# Reading a Nanobody Interface One Variant at a Time

The target is the reductase C-terminal domain-containing protein from Sphingopyxis, and the binder is a nanobody. All structures and binding outcomes described here were computed; none were measured.

Target sequence: MLNGANANARTAMAGISSGANELSLRGDPATGAFSVFCFRDRRLLAVESVNRPQDQRAARKLILTQGLTPDQARDEDADLRAITAVRQECIGA

Starting binder sequence: QVQLQESGGGLVQPGGSLRLSCAASGTSFSYLHLGWYRQAPGKERELVASISLLGNTNYAESVEGRFTISRDNVKNTLYLQMNSLKPEDTAMYYCRDLISDSWGQGTQVTVSS

Structure prediction before any mutation:
């Protein structure tokens, strides 16, 4: 099982992707650094990452707060930390 | 660019089993997010099962409990074990890399009494 083996890539995941019906790719698999954002009906369920710890640092908040769109997930210019900050403010208000 | 080639289709009786294979080449197999899709005559292509690079699986309701998706990263091969086959499982089955949106040519599965 790949989840229990860390051969030559640093892999990590947040959430559970069961039931996902839409995937957004962030990063580039050809470089060996990328994340797959797994959505169901545009709700973020899980983030699976290879050599992208920055995506994983944001992932748990993004799953909890919801608001990340599939387009934002694939847009490497989108600042995932900024998105979590805006969503946290909205939820907290 | 990934190249995908399915095999293992055929004619099988209801209640029977069949194992489909999909050989992948042209990229690192371990990084692929792979799935099996099927298309019956007159119907749209539908997801049957998918398996992520980290081994997480997802199944259509109609096949859950009967079909098992798996991957062998040493052999660069995706599998679909199909048990308890029904006539409604009759379709052309396609392998897909969900990240690059690459498709195989398909393999026919026919379930008939």
């Amino acid at each position: 099982m790949l989840n229990g083996a860390n051969a030559n890539a640093r892999t990590a995941m947040a959430g559970i992707s069961s039931g996902a019906n839409e995937l957004s790719l962030r990063g580039d698999p050809a470089t060996g650094a990328f994340s797959v954002f797994c959505f169901r009906d545009r709700r973020l369920l899980a983030v699976e990452s290879v050599n992208r710890p920055q995506d994983q640092r944001a992932a748990r908040k993004l799953i909890l707060t919801q608001g990340l769109t599939p387009d934002q997930a694939r847009d490497e210019d989108a600042d995932l930390r900024a998105i979590t900050a805006v969503r946290q403010e909205c939820i907290g208000a | 660019q990934v190249q995908l080639q399915e095999s293992g289709g055929g004619l099988v009786q209801p209640g029977g089993s069949l194992r489909l294979s999909c050989a992948a080449s042209g990229t690192s197999f371990s990084y692929l997010h792979l799935g099996w899709y099927r298309q019956a005559p007159g119907k749209e292509r539908e997801l049957v099962a998918s398996i992520s690079l980290l081994g997480n699986t997802n199944y259509a309701e109609s096949v859950e409990g009967r079909f098992t998706i798996s991957r062998d990263n040493v052999k660069n091969t995706l599998y679909l074990q199909m048990n308890s086959l029904k006539p409604e499982d009759t379709a052309m089955y396609y392998c897909r890399d969900l990240i690059s949106d690459s498709w195989g040519q398909g393999t026919q599965v026919t379930v008939s009494s």

## 1. L54I

As a variant of the starting design, which served as the first parent sequence, L54I was predicted to be a weaker binder of the target. Leu54 sits in the binder's CDR2 loop, where it packed against the target's Thr11, Met13 and Glu48. With isoleucine there, the model found no placement it could trust. Both side chains are greasy and equal in size, so the difference probably lay in shape: isoleucine branches closer to the backbone. The parent sequence stayed as it was.

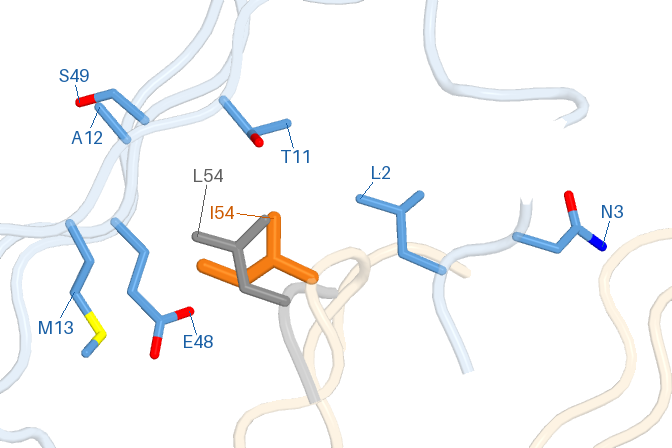
L54I in close-up, with the old side chain in gray, the new one in orange and target residues including Thr11, Met13 and Glu48 in blue. In every panel, a dashed line is a polar contact in that particular model; a bond that most other predictions lack is treated as absent in the text.

## 2. I99R

For the binder in complex with the target, I99R was predicted to be an affinity-reducing change. Ile99, in CDR3, packed on the target's Leu25, a contact between two nonpolar side chains. Arginine is longer and positively charged, and its position could not be modelled with confidence. A likely reason for the loss is that a charge was poorly suited to a spot where the neighbor was greasy. The swap was not carried forward.

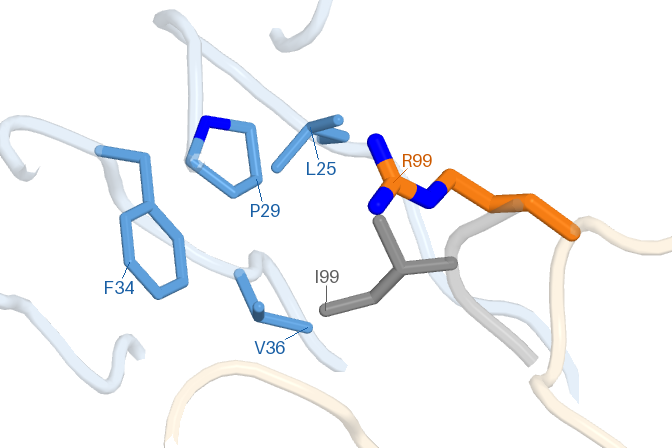
I99R laid onto the earlier design's pose, near target residues Leu25, Pro29, Phe34 and Val36.

## 3. L53G and L54H

In the variant carrying L53G and L54H, the interaction with the target was predicted to be weakened. These neighbors sit side by side in CDR2. In the parent sequence, Leu53 packed on the target's Phe34 and Val50, while Leu54 covered Thr11, Met13 and Glu48. Glycine has no side chain to pack with, and histidine is more polar than leucine, so the pair probably gave up much of the loop's greasy surface. The new contacts were too uncertain to read, and the two effects cannot be separated. The parent sequence did not change.

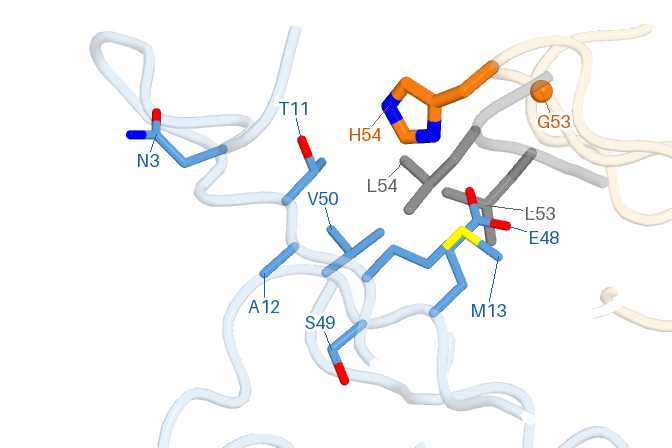
L53G and L54H in close-up, with target residues including Thr11, Met13, Glu48 and Val50.

## 4. S52N and L54D

With S52N and L54D applied, binding to the target was presumably reduced. Ser52, also in CDR2, made a hydrogen bond to the target's Glu48, and Leu54 packed on that same glutamate as well as on Thr11 and Met13. Asparagine can still hydrogen bond, but aspartate placed a negative charge where leucine had touched a negatively charged residue. Repulsion is a plausible cause, though neither swap was isolated and the model gave no reliable arrangement for either. The parent sequence was kept.

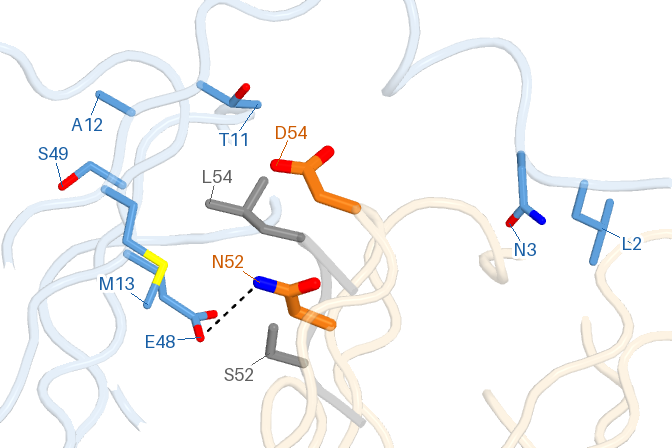
S52N and L54D in close-up, with target residues including Thr11, Met13 and Glu48.

## 5. S30G, L53E and N56A

As a variant of the parent sequence, the combination of S30G, L53E and N56A was predicted to be a weaker binder of the target. Ser30, in CDR1, had no lasting contact to lose. In CDR2, Leu53 packed on the target's Phe34 and Val50, and Asn56 hydrogen bonded to Glu48. Alanine's side chain cannot form such a bond, and glutamate is a charged replacement for a greasy residue. Either could have contributed, but the trio was scored only as a whole and its contacts could not be resolved. It was set aside.

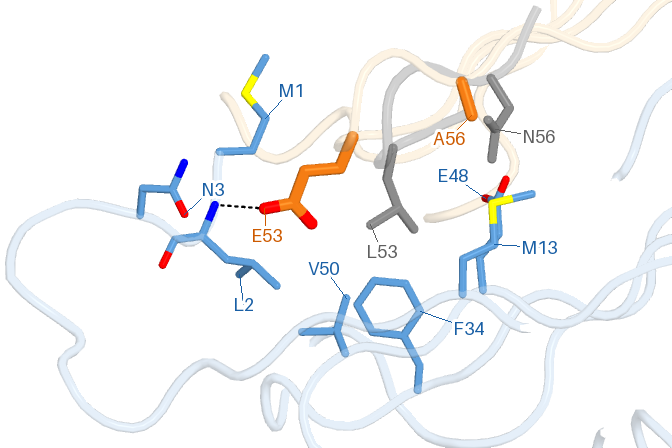
L53E and N56A in close-up, with target residues including Met13, Phe34, Glu48 and Val50.

## 6. L54R and I99L

For the binder in complex with the target, L54R together with I99L was predicted to be an affinity-reducing change. Leu54 had its contacts with the target's Thr11, Met13 and Glu48, and Ile99 had its contact with Leu25. Arginine's positive charge might have been expected to suit Glu48, yet any such attraction evidently did not rescue the variant. The model offered no dependable contacts for either new side chain, so the share owed to I99L remained open. The parent sequence stood.

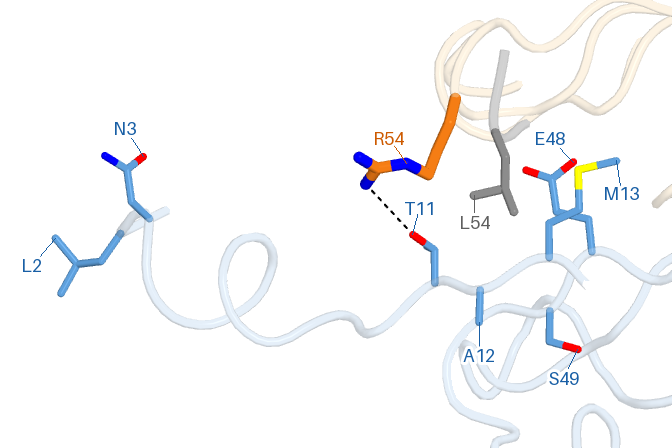
L54R in close-up, with target residues including Thr11, Ala12, Met13 and Glu48.

## 7. Y31E and L54V

In the variant with Y31E and L54V, the interaction with the target was predicted to be weakened. Tyr31, in CDR1, packed on the target's Gly32, Phe34 and Val50, and Leu54 held its usual place over Thr11, Met13 and Glu48. Valine is greasy but shorter than leucine, while glutamate replaced an aromatic ring with a charge. Lost packing is the simplest reading, though neither new side chain was placed with confidence and the two swaps were not tested apart. The parent sequence was retained.

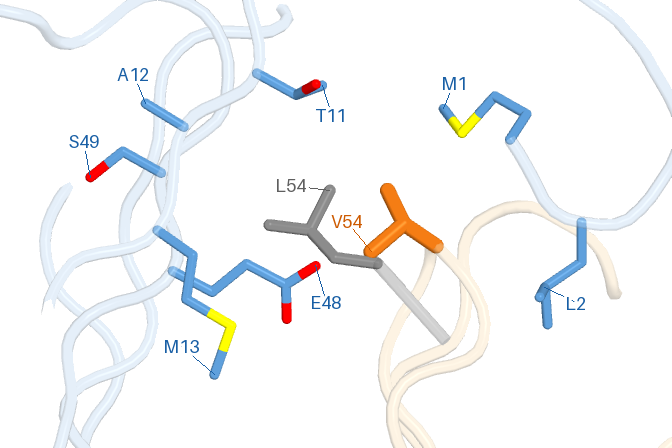
L54V in close-up, with target residues including Thr11, Ala12, Met13 and Glu48.

## 8. N58E

With N58E applied, binding to the target was presumably enhanced. Asn58, near the end of CDR2, used its side chain to hydrogen bond to the backbone of the target's Gly19 and Ala20, and it packed on Gly19. Glu58 kept the side-chain bond to the Gly19 backbone, gave up the one to Ala20, and packed on Ser18. Elsewhere, the backbone of Leu53 gained a hydrogen bond to Glu48, while Tyr31 lost its packing on Val50. Glutamate's longer side chain probably helped it reach Ser18. This variant became the new parent sequence.

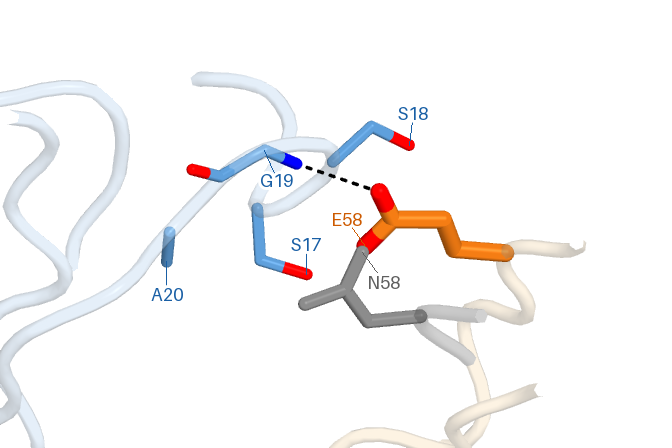
N58E in close-up, with target residues Ser17, Ser18, Gly19 and Ala20.

## 9. L98V

As a variant of the new parent sequence, L98V was predicted to be a much weaker binder of the target. Leu98 sits in CDR3 and packed on the target's Leu23. Val98 packed on the same residue, so the listed contacts do not explain so large a drop. Valine is the smaller side chain and may have filled the space less well, but that is only a guess. The parent sequence remained the one with Leu98.

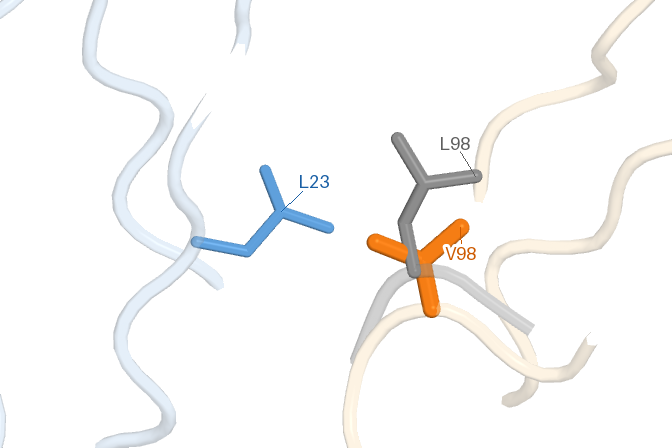
L98V in close-up beside the target's Leu23.

## 10. Y31S

For the binder in complex with the target, Y31S was predicted to be a roughly affinity-neutral change. By this stage Tyr31 made only a marginal contact with the target's Pro29, and Ser31 made no lasting contact at all. Asn56 also lost its packing on Met13. Trading a large aromatic side chain for a small polar one cost little here, presumably because the tyrosine was contributing little. With no clear gain, the swap was not adopted.

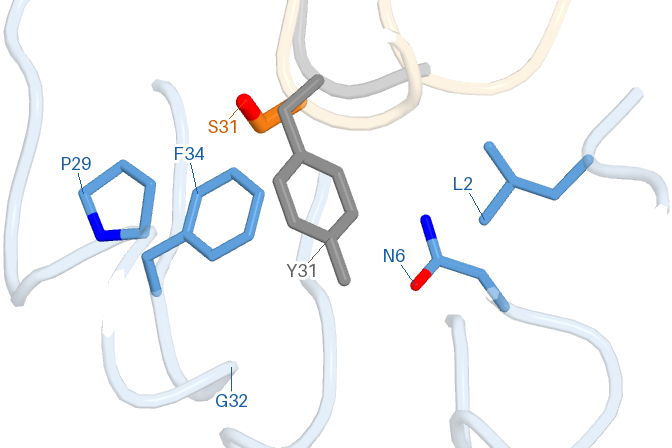
Y31S in close-up, with target residues including Pro29, Gly32 and Phe34.

## 11. S52A, L53A and L54E

In the variant with S52A, L53A and L54E, the interaction with the target was predicted to be greatly weakened. All three positions lie in CDR2 and all three met the target's Glu48: Ser52 by a hydrogen bond, Leu53 and Leu54 by packing and by backbone hydrogen bonds. Leu53 also packed on Phe34 and Val36, and Leu54 on Thr11 and Met13. The swaps removed a polar group, trimmed a greasy side chain and brought a negative charge toward Glu48. That last change probably invited repulsion, but the blame cannot be divided. The parent sequence was unchanged.

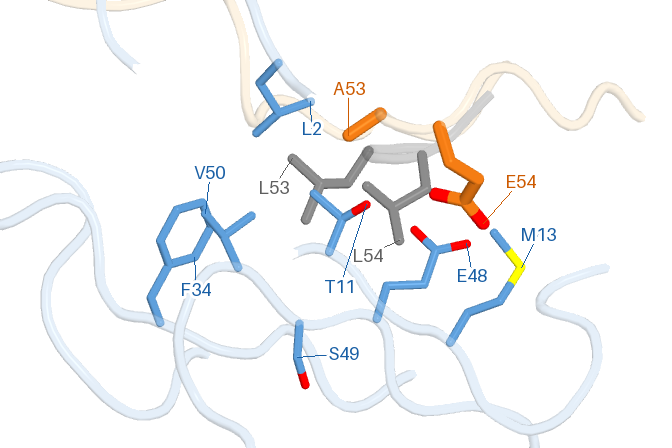
L53A and L54E laid onto the earlier design's pose, with target residues including Met13, Phe34 and Glu48.

## 12. Y31L and E58V

With Y31L and E58V applied, binding to the target was presumably much reduced. Tyr31 had only its slight touch on the target's Pro29. Glu58 was busier, packing on Ser18 and hydrogen bonding through its side chain to the backbone of Gly19. Valine's side chain cannot make that bond, which may account for part of the loss, although Y31L was never tested alone and neither new residue had a trustworthy placement. Glu58 stayed in the parent sequence.

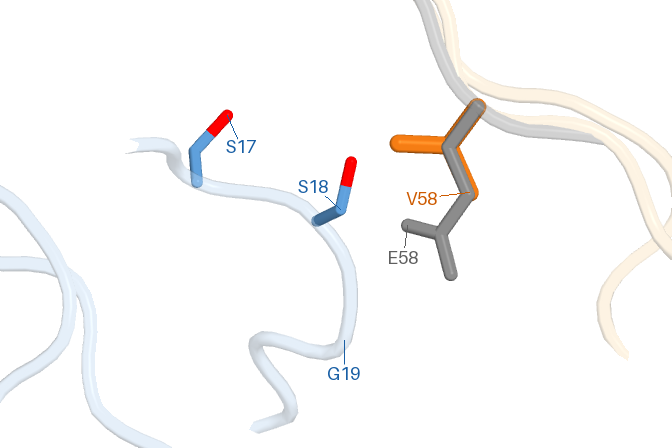
E58V laid onto the earlier design's pose, with target residues Ser17, Ser18 and Gly19.

## 13. L53A

As a variant of the parent sequence, L53A was predicted to be a far weaker binder of the target. This swap tested position 53 by itself. Leu53 packed on the target's Phe34, Val36 and Glu48, and its backbone hydrogen bonded to Glu48. Alanine is nonpolar too, but much smaller, so the loss most likely reflects missing bulk against Phe34 and Val36. No confident contacts could be assigned to Ala53. The leucine was kept.

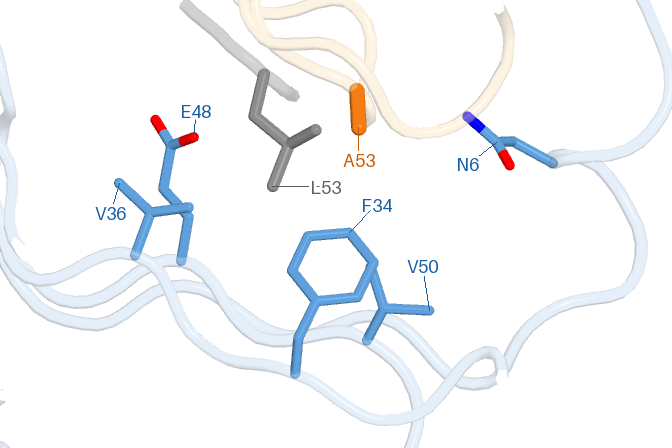
L53A in close-up, with target residues including Phe34, Val36 and Glu48.

## 14. Y31H, E58G and L98F

For the binder in complex with the target, the trio Y31H, E58G and L98F was predicted to be an affinity-reducing change. His31 made no lasting contact in place of Tyr31's faint one. Gly58 kept only a trace of contact with the target's Ser18 and lost the hydrogen bond to the Gly19 backbone, as expected for a residue without a side chain. Phe98, by contrast, still packed on Leu23 and added Asn21. The extra aromatic packing evidently did not make up for the rest, though the individual effects were not measured apart. The parent sequence held.

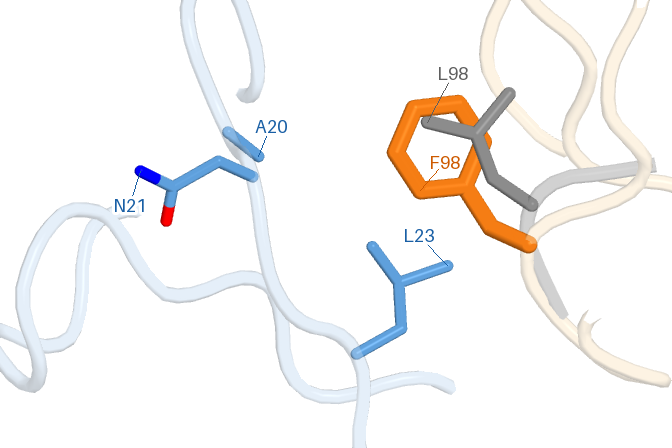
L98F in close-up, with target residues Ala20, Asn21 and Leu23.

## 15. S52E

In the S52E variant, the interaction with the target was predicted to be greatly weakened. Ser52 is a small polar residue that hydrogen bonded to the target's Glu48. Glutamate is larger and negatively charged, and the model could not place it reliably. Two negative charges near each other would be expected to repel, which fits the size of the drop. Ser52 remained in the parent sequence.

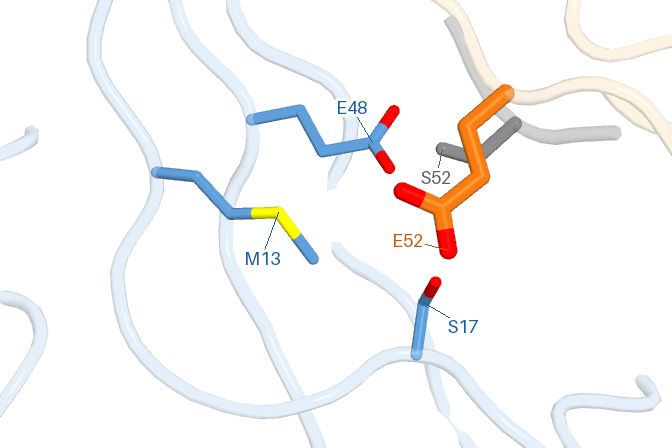
S52E in close-up, with target residues Met13, Ser17 and Glu48.

## 16. I99L and S100Y

With I99L and S100Y applied, binding to the target was presumably enhanced. Both residues are in CDR3. Ile99 had only grazed the target's Leu23, Leu25 and Val36, whereas Leu99 packed firmly on Leu23. Neither Ser100 nor Tyr100 made a lasting contact. The better packing of Leu99 is the visible difference, but the two swaps arrived together and cannot be credited separately. Both were carried into the new parent sequence.

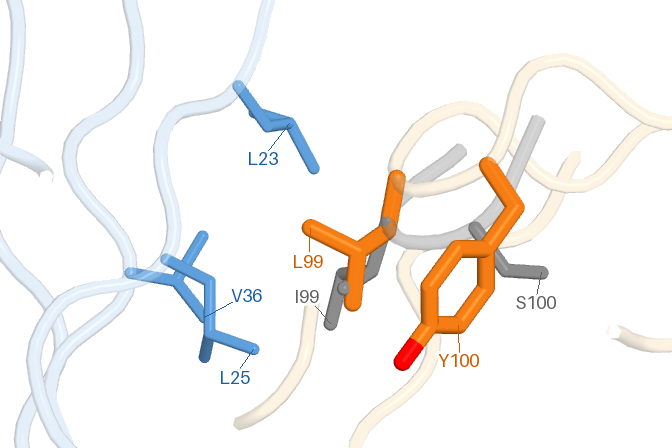
I99L and S100Y in close-up, with target residues Leu23, Leu25 and Val36.

## 17. L53D, E58L and L99W

As a variant of the updated parent sequence, the combination of L53D, E58L and L99W was predicted to be a much weaker binder of the target. Leu53 had packed on the target's Phe34, Val36 and Glu48, Glu58 had bonded to the Gly19 backbone and packed on Ser18, and Leu99 had packed on Leu23. Aspartate in particular set a negative charge among greasy residues and close to Glu48, a likely source of trouble. None of the three new side chains was modelled with confidence, and their effects stayed entangled. The parent sequence was not altered.

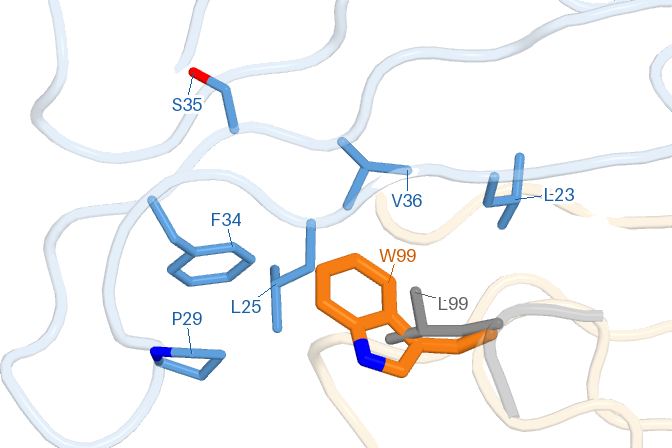
L99W laid onto the earlier design's pose, with target residues including Leu23, Leu25, Phe34 and Val36.

## 18. F29I, H33F and L98R

For the binder in complex with the target, F29I, H33F and L98R together were predicted to be an affinity-enhancing change. In CDR1, residue 29 had no lasting contact before or after. His33 had packed on the target's Leu23; Phe33 packed on Leu23, Val36 and Ser17, as might be expected of a larger, greasier ring. In CDR3, Leu98 had packed on Ala20, Asn21 and Leu23, while Arg98 instead used its side chain to hydrogen bond to the Ala20 backbone.

The whole pose also shifted. Leu54 gained a backbone hydrogen bond to Glu48, Leu99 added packing on Val36, and Tyr100 now packed on Leu25. With so much moving at once, no single swap can claim the gain. All three entered the parent sequence.

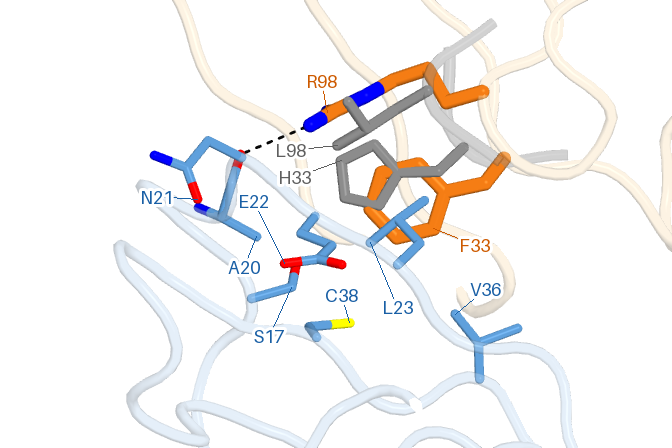
H33F and L98R in close-up, with target residues including Ser17, Ala20, Leu23 and Val36.

## 19. Y100R

In the Y100R variant, the interaction with the target was predicted to be about preserved. Tyr100 had packed on the target's Leu25, while Arg100 only brushed Pro29, and Phe33 lost its contact with Ser17. The contacts suggest a poorer fit, yet the predicted outcome hardly moved, so they do not explain the result. Tyr100 was kept.

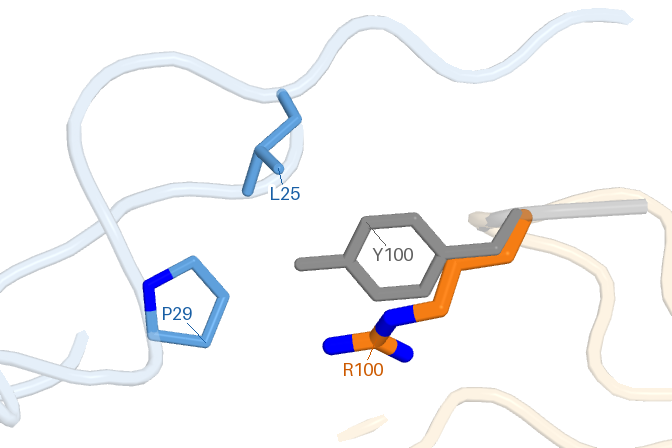
Y100R in close-up, with target residues Leu25 and Pro29.

## The final design

The best design overall was the parent sequence reached with F29I, H33F and L98R, which also carried N58E, I99L and S100Y. It was predicted to bind far better than the starting design.

Final binder sequence: QVQLQESGGGLVQPGGSLRLSCAASGTSISYLFLGWYRQAPGKERELVASISLLGNTEYAESVEGRFTISRDNVKNTLYLQMNSLKPEDTAMYYCRDRLYDSWGQGTQVTVSS

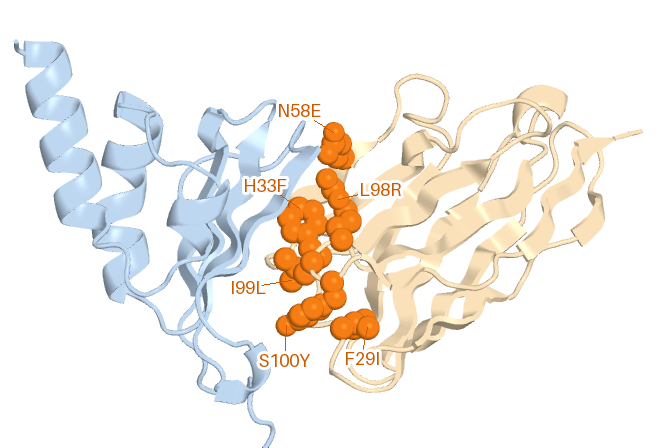
The whole final complex, with the target in pale blue, the binder in pale orange and the side chains that differ from the start as orange spheres.

## What this target wants from a binder

The predictions favor a CDR2 loop built around two leucines. Leu53 faces the target's Phe34 and Val36, and shrinking it to alanine was costly on its own. Leu54 covers Thr11, Ala12 and Met13, and even isoleucine did worse. Polar, charged or smaller replacements at these positions appeared only in losing variants, though often alongside other swaps. Beside them, a small polar Ser52 suits the target's Glu48, and a negative charge there is best avoided.

At position 58, the predictions favor a side chain that can reach the Gly19 backbone and hydrogen bond to it. Glutamate beat asparagine in a direct comparison, and valine, leucine and glycine all featured in weaker combinations.

CDR3 and position 33 address the greasy patch of Leu23, Leu25 and Val36. Leucine at 99 and phenylalanine at 33 fit it well in the final model, but both arrived with other swaps; arginine at 99 did poorly alone. Position 98 is harder to read: valine was much worse than leucine, while arginine succeeded as part of a trio. Positions 31 and 100 look more forgiving, since Y31S and Y100R each changed little, which makes them reasonable places to vary while the CDR2 core is left intact.